The target was a leucine rich repeat-containing protein from Algoriphagus.

Target sequence: MPFGTLRQAPNHYHMKPFLILTFFTLFFSCSTPDKGKSLFDDLVDKETVVINLIDYTLDSIPSEIGRLKKVQSLSIGNQRDTGWVAYPPLLARIEQPPFQQLPDEITELSDLKTLRLVGLDLNRLPDKFERLQKLDTLDLFFNKLTISDELEKLKKLENLTYLDIRGNKVDTADIRALKESNPHLTLRSGLE

Starting minibinder: GSVDISGLTRDQKDLVPLIVSAVQNGDAAVFDLQASHLNKSGLDPDKAKEVIDFFRKVYDKKQ

The two are predicted to dock like this:
């Protein structure tokens, strides 16, 4: 239950249904998840994808995210709502912070309208992030972005109507720049 | 140690990551702002103090 103690297991692309299939199929077939199968094999045709990295024992977003060519709404998280925050695990994470890079391949998902990347310890957006020209909703809640370093990318998202940057490194100049560039933007900054 | 936040509403729980972020960034002004939001959120004052004191200890230890 402690905050920040969520585990990432070795890289096995085991579907969470493998637990369900294991329980249900013990009487019909003895099968393990297919070796070499990717989590993304079953997702490539979906327009809406929700991935919680905890559920798949992933410690980062793999480059295979670029295979989701049809996706319009993509939500990736690494945390579930818990009832407890534990002090030593939290302190260790703060003193030696993890961080993740969002793979460049996400910029290939040109049909995205909604992108939610919550609690992923992201410290940088890809250089070509502005390729996501259909984005209207971008949720970057609780990452490690220095928003002043990302302004050029964010300002080029000309269809954006909603942006949540709460829980990143934000200053008032960032807020002013975003609102001046996009006067119709609904901005959640955390400095309100 | 630990702090129990299971009884907080969703809106109150959303303030917790913002406090954590302030601790991570060493940003005392943002910490105090989010603590103020929690105090004004309708949460029981004793519980709000408990949550804030927990994260303040973490903040002070990081410094």

Every structure and effect described here came from a model's prediction of the interface, and none was measured.

The first round paired Q24->R/K62->R, and with these mutations in place, predicted binding rose. On the binder's first helix, Q24 had rested against the target's I94. Arginine kept that contact, reached K144, and hydrogen-bonded to the target backbone at N143 and G167. At position 62, on the third helix, arginine leaned on I94 just as lysine had. The new contacts pointed to position 24, although the two changes were not separated. This design became the incumbent.

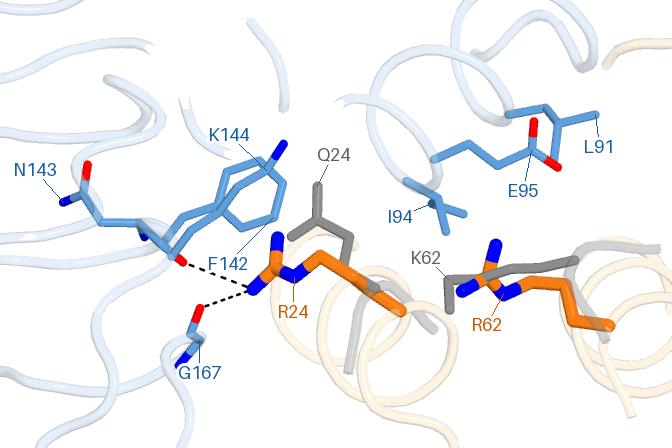
Q24->R/K62->R near target residues I94, N143, K144 and G167, with old side chains in gray, new ones in orange and the target's residues in blue. Here and below, any dashes link polar atoms that lie close in one sampled model; the discussion ignores those that don't recur across predictions.

Next came D11->E/R24->Y, and introducing the pair increased the binder's predicted affinity. Position 11, on the first helix, made no lasting contact with either acid. Y24 gave up arginine's hydrogen bonds but lay against the target's I94, P97 and K144, while the binder's R62 gained a hydrogen bond to the I94 backbone. A broad aromatic ring plausibly suited a surface made of isoleucine, proline and the hydrocarbon stem of a lysine. Both mutations were carried forward.

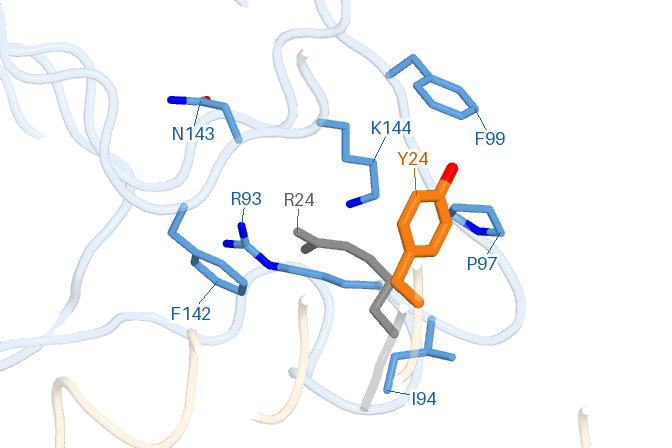
R24->Y beside target residues I94, P97 and K144.

In comparison to the incumbent, the binder carrying D14->S/F54->V showed essentially no change in predicted affinity. D14, on the first helix, had only grazed the target's W84 and F141, and serine just brushed F141. Position 54, on the third helix, had no consistent contact before or after, and the binder's V3 picked up the target's V85. Little appeared to have been at stake at either mutated position, and the incumbent stayed.

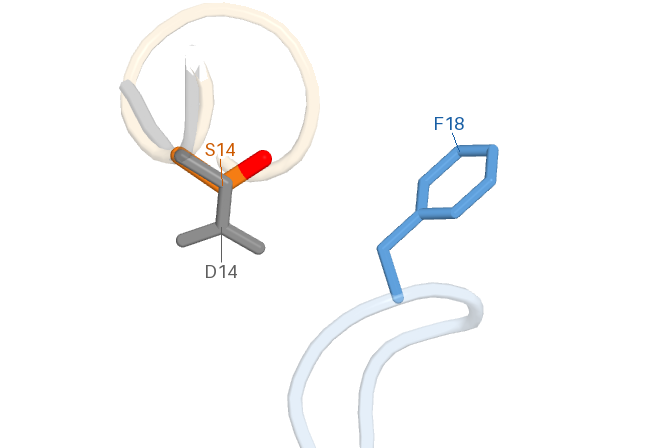
D14->S with the target's F18, the old binder laid onto the new pose.

Round four tried V23->E/Y24->K, and modelled binding by this variant trailed that of the incumbent. These neighbors on the first helix had both touched the target's I94, and neither charged replacement held on to the target. The pose shifted, bringing the binder's F55 and Y59 onto the target's F142 and breaking, among other contacts, a salt bridge from the binder's K13 to the target's D81. Charged groups were probably poor partners for the nonpolar I94, though the cost could not be divided between them.

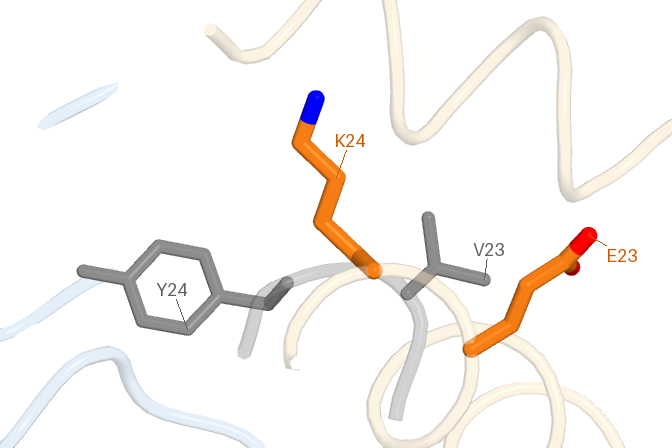
V23->E/Y24->K, with the old binder laid onto the new pose and no target residue near enough to draw.

With Y24->E/Q34->N, predicted engagement of the target waned sharply. E24 still touched the target's I94 and formed a salt bridge with R93, but it left P97 and K144. On the second helix, Q34 had hydrogen-bonded to the backbone of the target's G190, and asparagine, one carbon shorter, did not. The binder's K13 and N25 also lost their partners, D81 and K169. Whichever mutation mattered more, a new salt bridge had not made up for the losses.

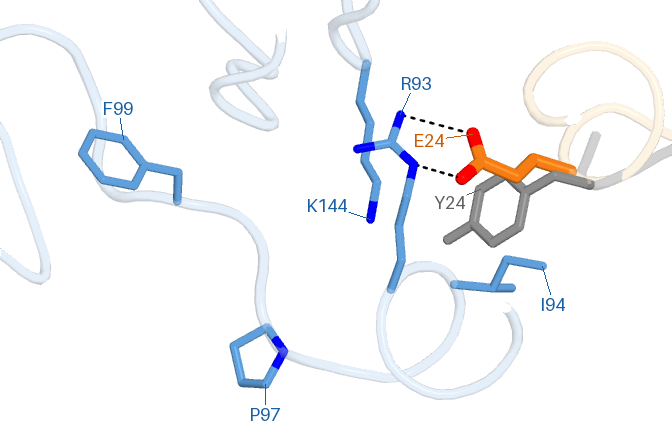
Y24->E near target residues R93, I94, P97 and K144.

Round six made a single change, F55->A, and with it in place, computed binding fell steeply. F55, on the third helix, had pressed against the target's I94, and alanine made no lasting contact. The pose moved, and the binder's V20 and V23 came away from F142 and I94, even as its D14 found a salt bridge with R166. The large ring therefore seemed to do more than supply a contact, perhaps bracing the neighboring helix against the target.

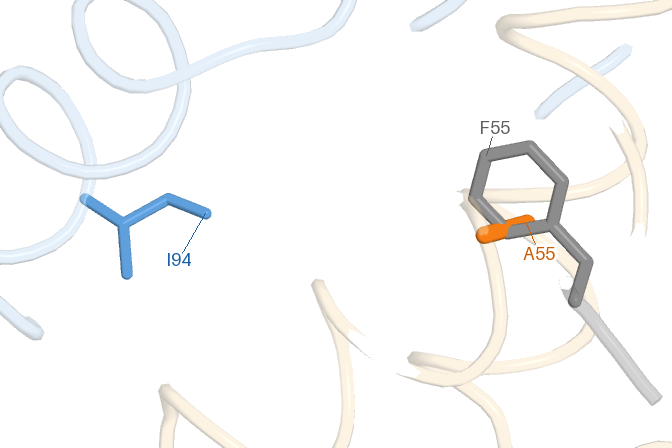
F55->A beside the target's I94.

Introducing D14->E left predicted affinity about where it had been. The longer acid settled against the target's F141 and formed a salt bridge with R166, while the bridge between the binder's K13 and the target's D81 disappeared. The gain and loss may have cancelled, or both bridges may have been worth little, as is common where water competes for the charges. The incumbent kept its aspartate.

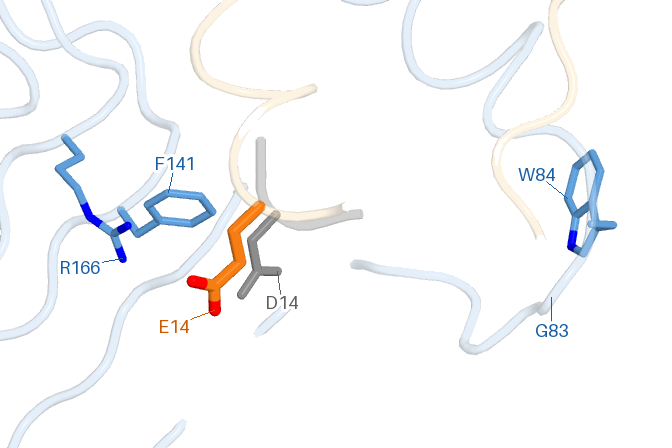
D14->E near target residues W84, F141 and R166.

Round eight combined L18->F/R62->Y. In comparison to the incumbent, this binder showed a large loss of predicted affinity. L18, on the first helix, had nestled against the target's F141 and R166, and R62 had both touched I94 and hydrogen-bonded to its backbone. The variant could not be placed reliably on the target, so there were no new contacts to interpret. A rigid ring might have crowded position 18, or tyrosine might have failed to replace arginine's hydrogen bond, but both remained guesses.

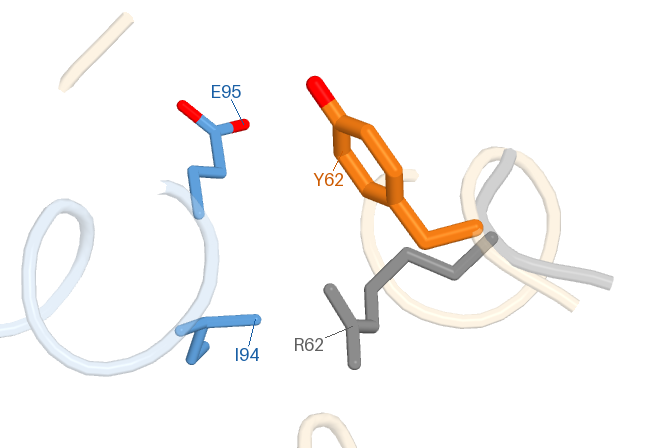
R62->Y near target residues I94 and E95, the variant laid onto the earlier design's pose.

Then came P17->L, and predicted binding by this variant surpassed that of the incumbent. Proline, on the first helix, had touched the target's W84, F141 and F142. Leucine kept both phenylalanines and exchanged W84 for L90, and the binder's S21 now met F142 as well. Leucine probably filled this hydrophobic patch more fully, and it also restored a backbone NH, which generally favors a regular helix. The salt bridge from the binder's K13 to D81 was lost again, suggesting that it was dispensable. This became the new incumbent.

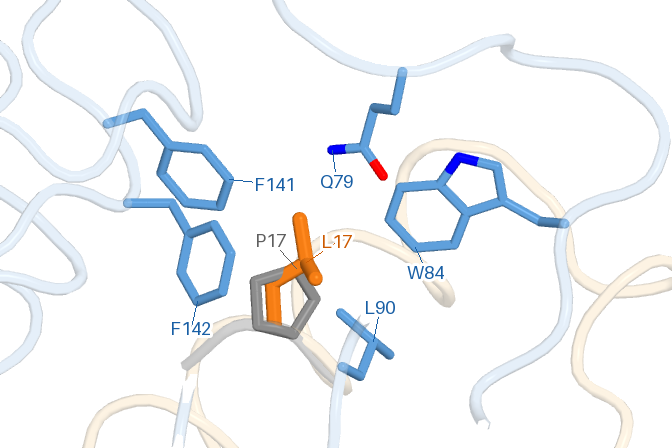
P17->L among target residues W84, L90, F141 and F142.

Modelled engagement of the target by the Y24->L/F55->V variant dropped markedly. Where tyrosine had spanned the target's I94, P97 and K144, leucine only skimmed I94, and V55 lost phenylalanine's contact with that same residue. The binder's V23 and R62 also stopped resting on I94, although its Y59 found L91. Both replacements were hydrophobic but smaller, so the likely trouble was too little bulk around I94.

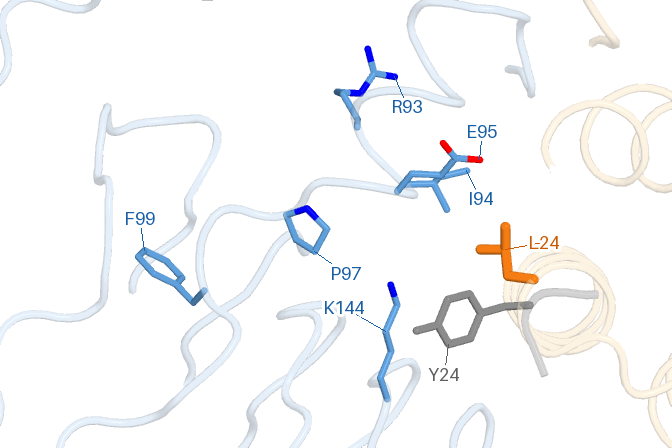
Y24->L near target residues I94, P97 and K144.

With Y24->L/L33->Y in place, predicted binding also fell a long way. This time L24 touched the target's P97 and K144 but missed I94. On the second helix, L33 had lain against the target's L191; tyrosine sat against G190 and E192 instead, and the binder's V30 took over L191. A snug pairing of two leucines had been exchanged for a bulkier, more polar contact, which may have added to any cost at position 24.

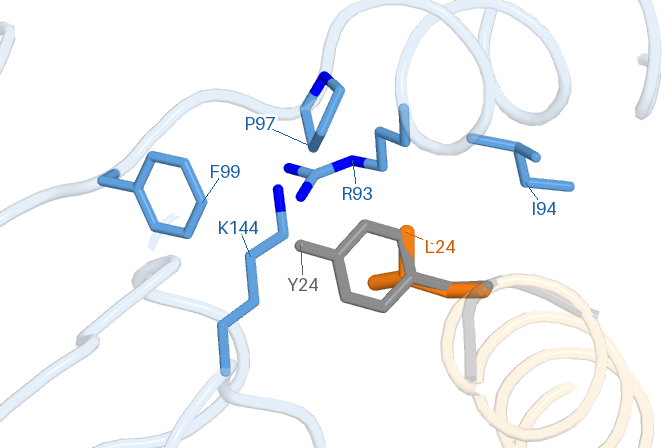
Y24->L with target residues R93, I94, P97 and K144.

Round twelve introduced S21->L, which greatly decreased the binder's computed affinity. S21, on the first helix, had touched the target's F142 and G167 and hydrogen-bonded to the G167 backbone. Leucine touched both but had no hydroxyl to offer. The pose shifted: the binder's N-terminal loop gained backbone hydrogen bonds with the target's V85 and Y87, while its V20, V23 and Y24 lost F142, I94 and P97, respectively. The site appeared to need a small polar residue that let the helix sit close.

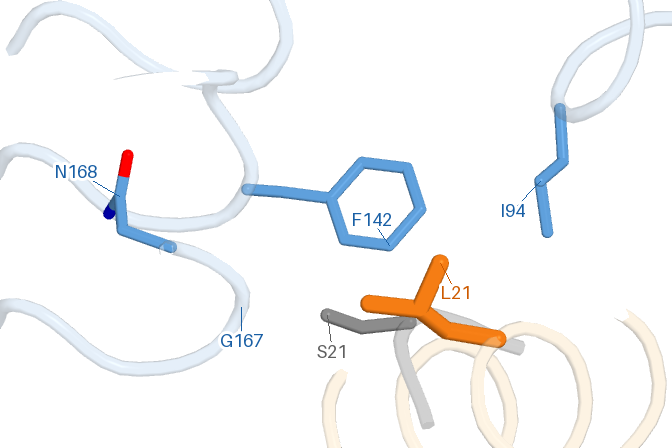
S21->L near target residues F142, G167 and N168.

Round thirteen tested Y24->L alone. In comparison to the incumbent, this binder showed a loss of predicted affinity. Leucine retained the target's I94 but not P97 or K144, supporting the idea that tyrosine's breadth mattered beyond simple hydrophobicity. The loss was smaller than when the same mutation came with F55->V or L33->Y, which suggested that each of those had carried a cost of its own.

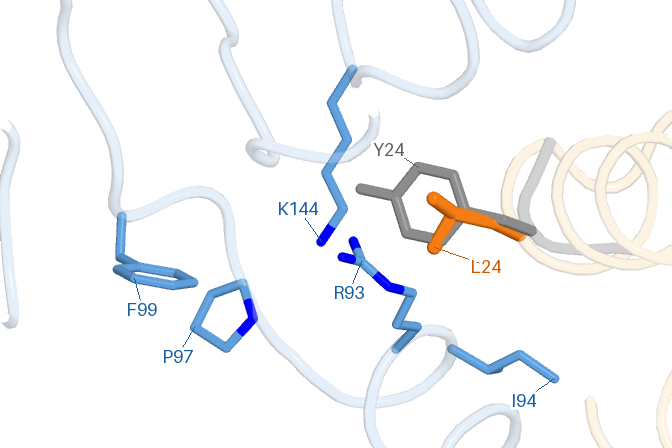
Y24->L on its own, beside target residues I94, P97 and K144.

Predicted binding by the S2->V/S6->L variant resembled that of the incumbent. Both positions lay in the binder's N-terminal loop. V2 touched the target's Y87 as serine had, L6 made a new contact with W84, and the binder's F54 reached L91. The added contacts did not explain the flat result, though a mobile loop might gain little from them. The incumbent was retained.

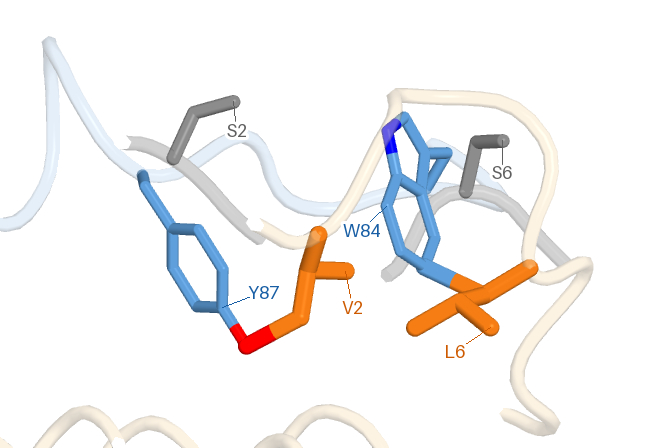
S2->V/S6->L near target residues W84 and Y87, the old binder laid onto the new pose.

With D14->L/L18->A, predicted engagement of the target weakened severely. In the incumbent, both of these first-helix residues had touched the target's F141, and L18 had also met R166. The variant had no dependable placement, so its contacts could not explain the loss. Position 14 had tolerated serine and glutamate, whereas both designs that altered L18 had fared badly. That cast suspicion on losing L18, but it was never changed alone, and a hydrophobic residue at 14 might also have hurt.

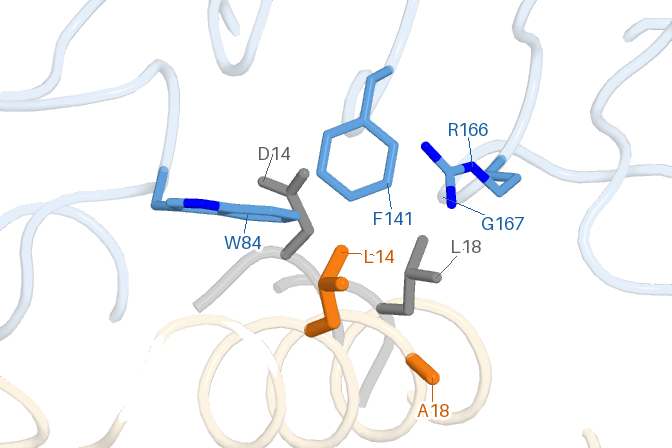
D14->L/L18->A near target residues W84, F141 and R166.

The best design overall came from round nine. It differed from the start by D11->E/P17->L/Q24->Y/K62->R, and it was predicted to bind far better, with a confidently modelled interface.

Final sequence: GSVDISGLTREQKDLVLLIVSAVYNGDAAVFDLQASHLNKSGLDPDKAKEVIDFFRKVYDKRQ

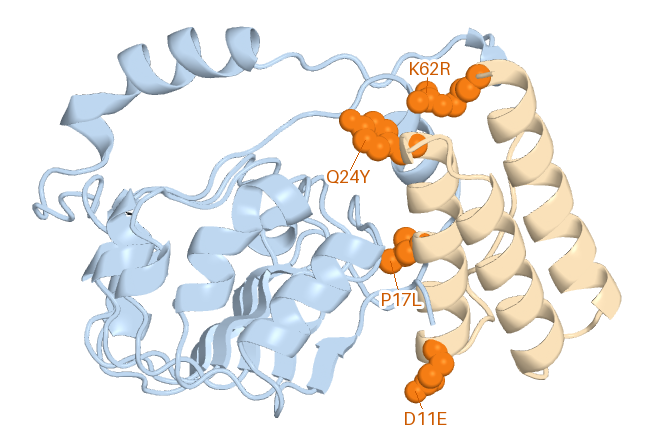
The final complex, with the target in pale blue, the binder in pale orange and the side chains that differ from the start as orange spheres.

So what did this target want? The predictions favored hydrophobic coverage of two neighboring patches. At the target's L90, F141 and F142, the binder used L17, L18 and V20, with leucine preferred to proline at 17. Around the target's I94, it used V20, V23, Y24, F55, V58 and R62, and large aromatic rings were favored at 24 and 55. A small hydroxyl-bearing side chain at 21 bonded to the target's G167 backbone, and the final design also kept backbone hydrogen bonds from Q34 to G190 and R62 to I94, along with L33 against L191, though those positions were only changed in pairs.

The predictions argued against shrinking the rings at 24 and 55 or putting bulk at 21, and, less directly, against replacing L18 or L33 or placing an acid at 23 or 24. Extra salt bridges and added hydrophobic contact in the N-terminal loop brought no evident predicted benefit. What the models favored was close, well-filled packing around the target's I94, F141 and F142, with a few hydrogen bonds to its backbone.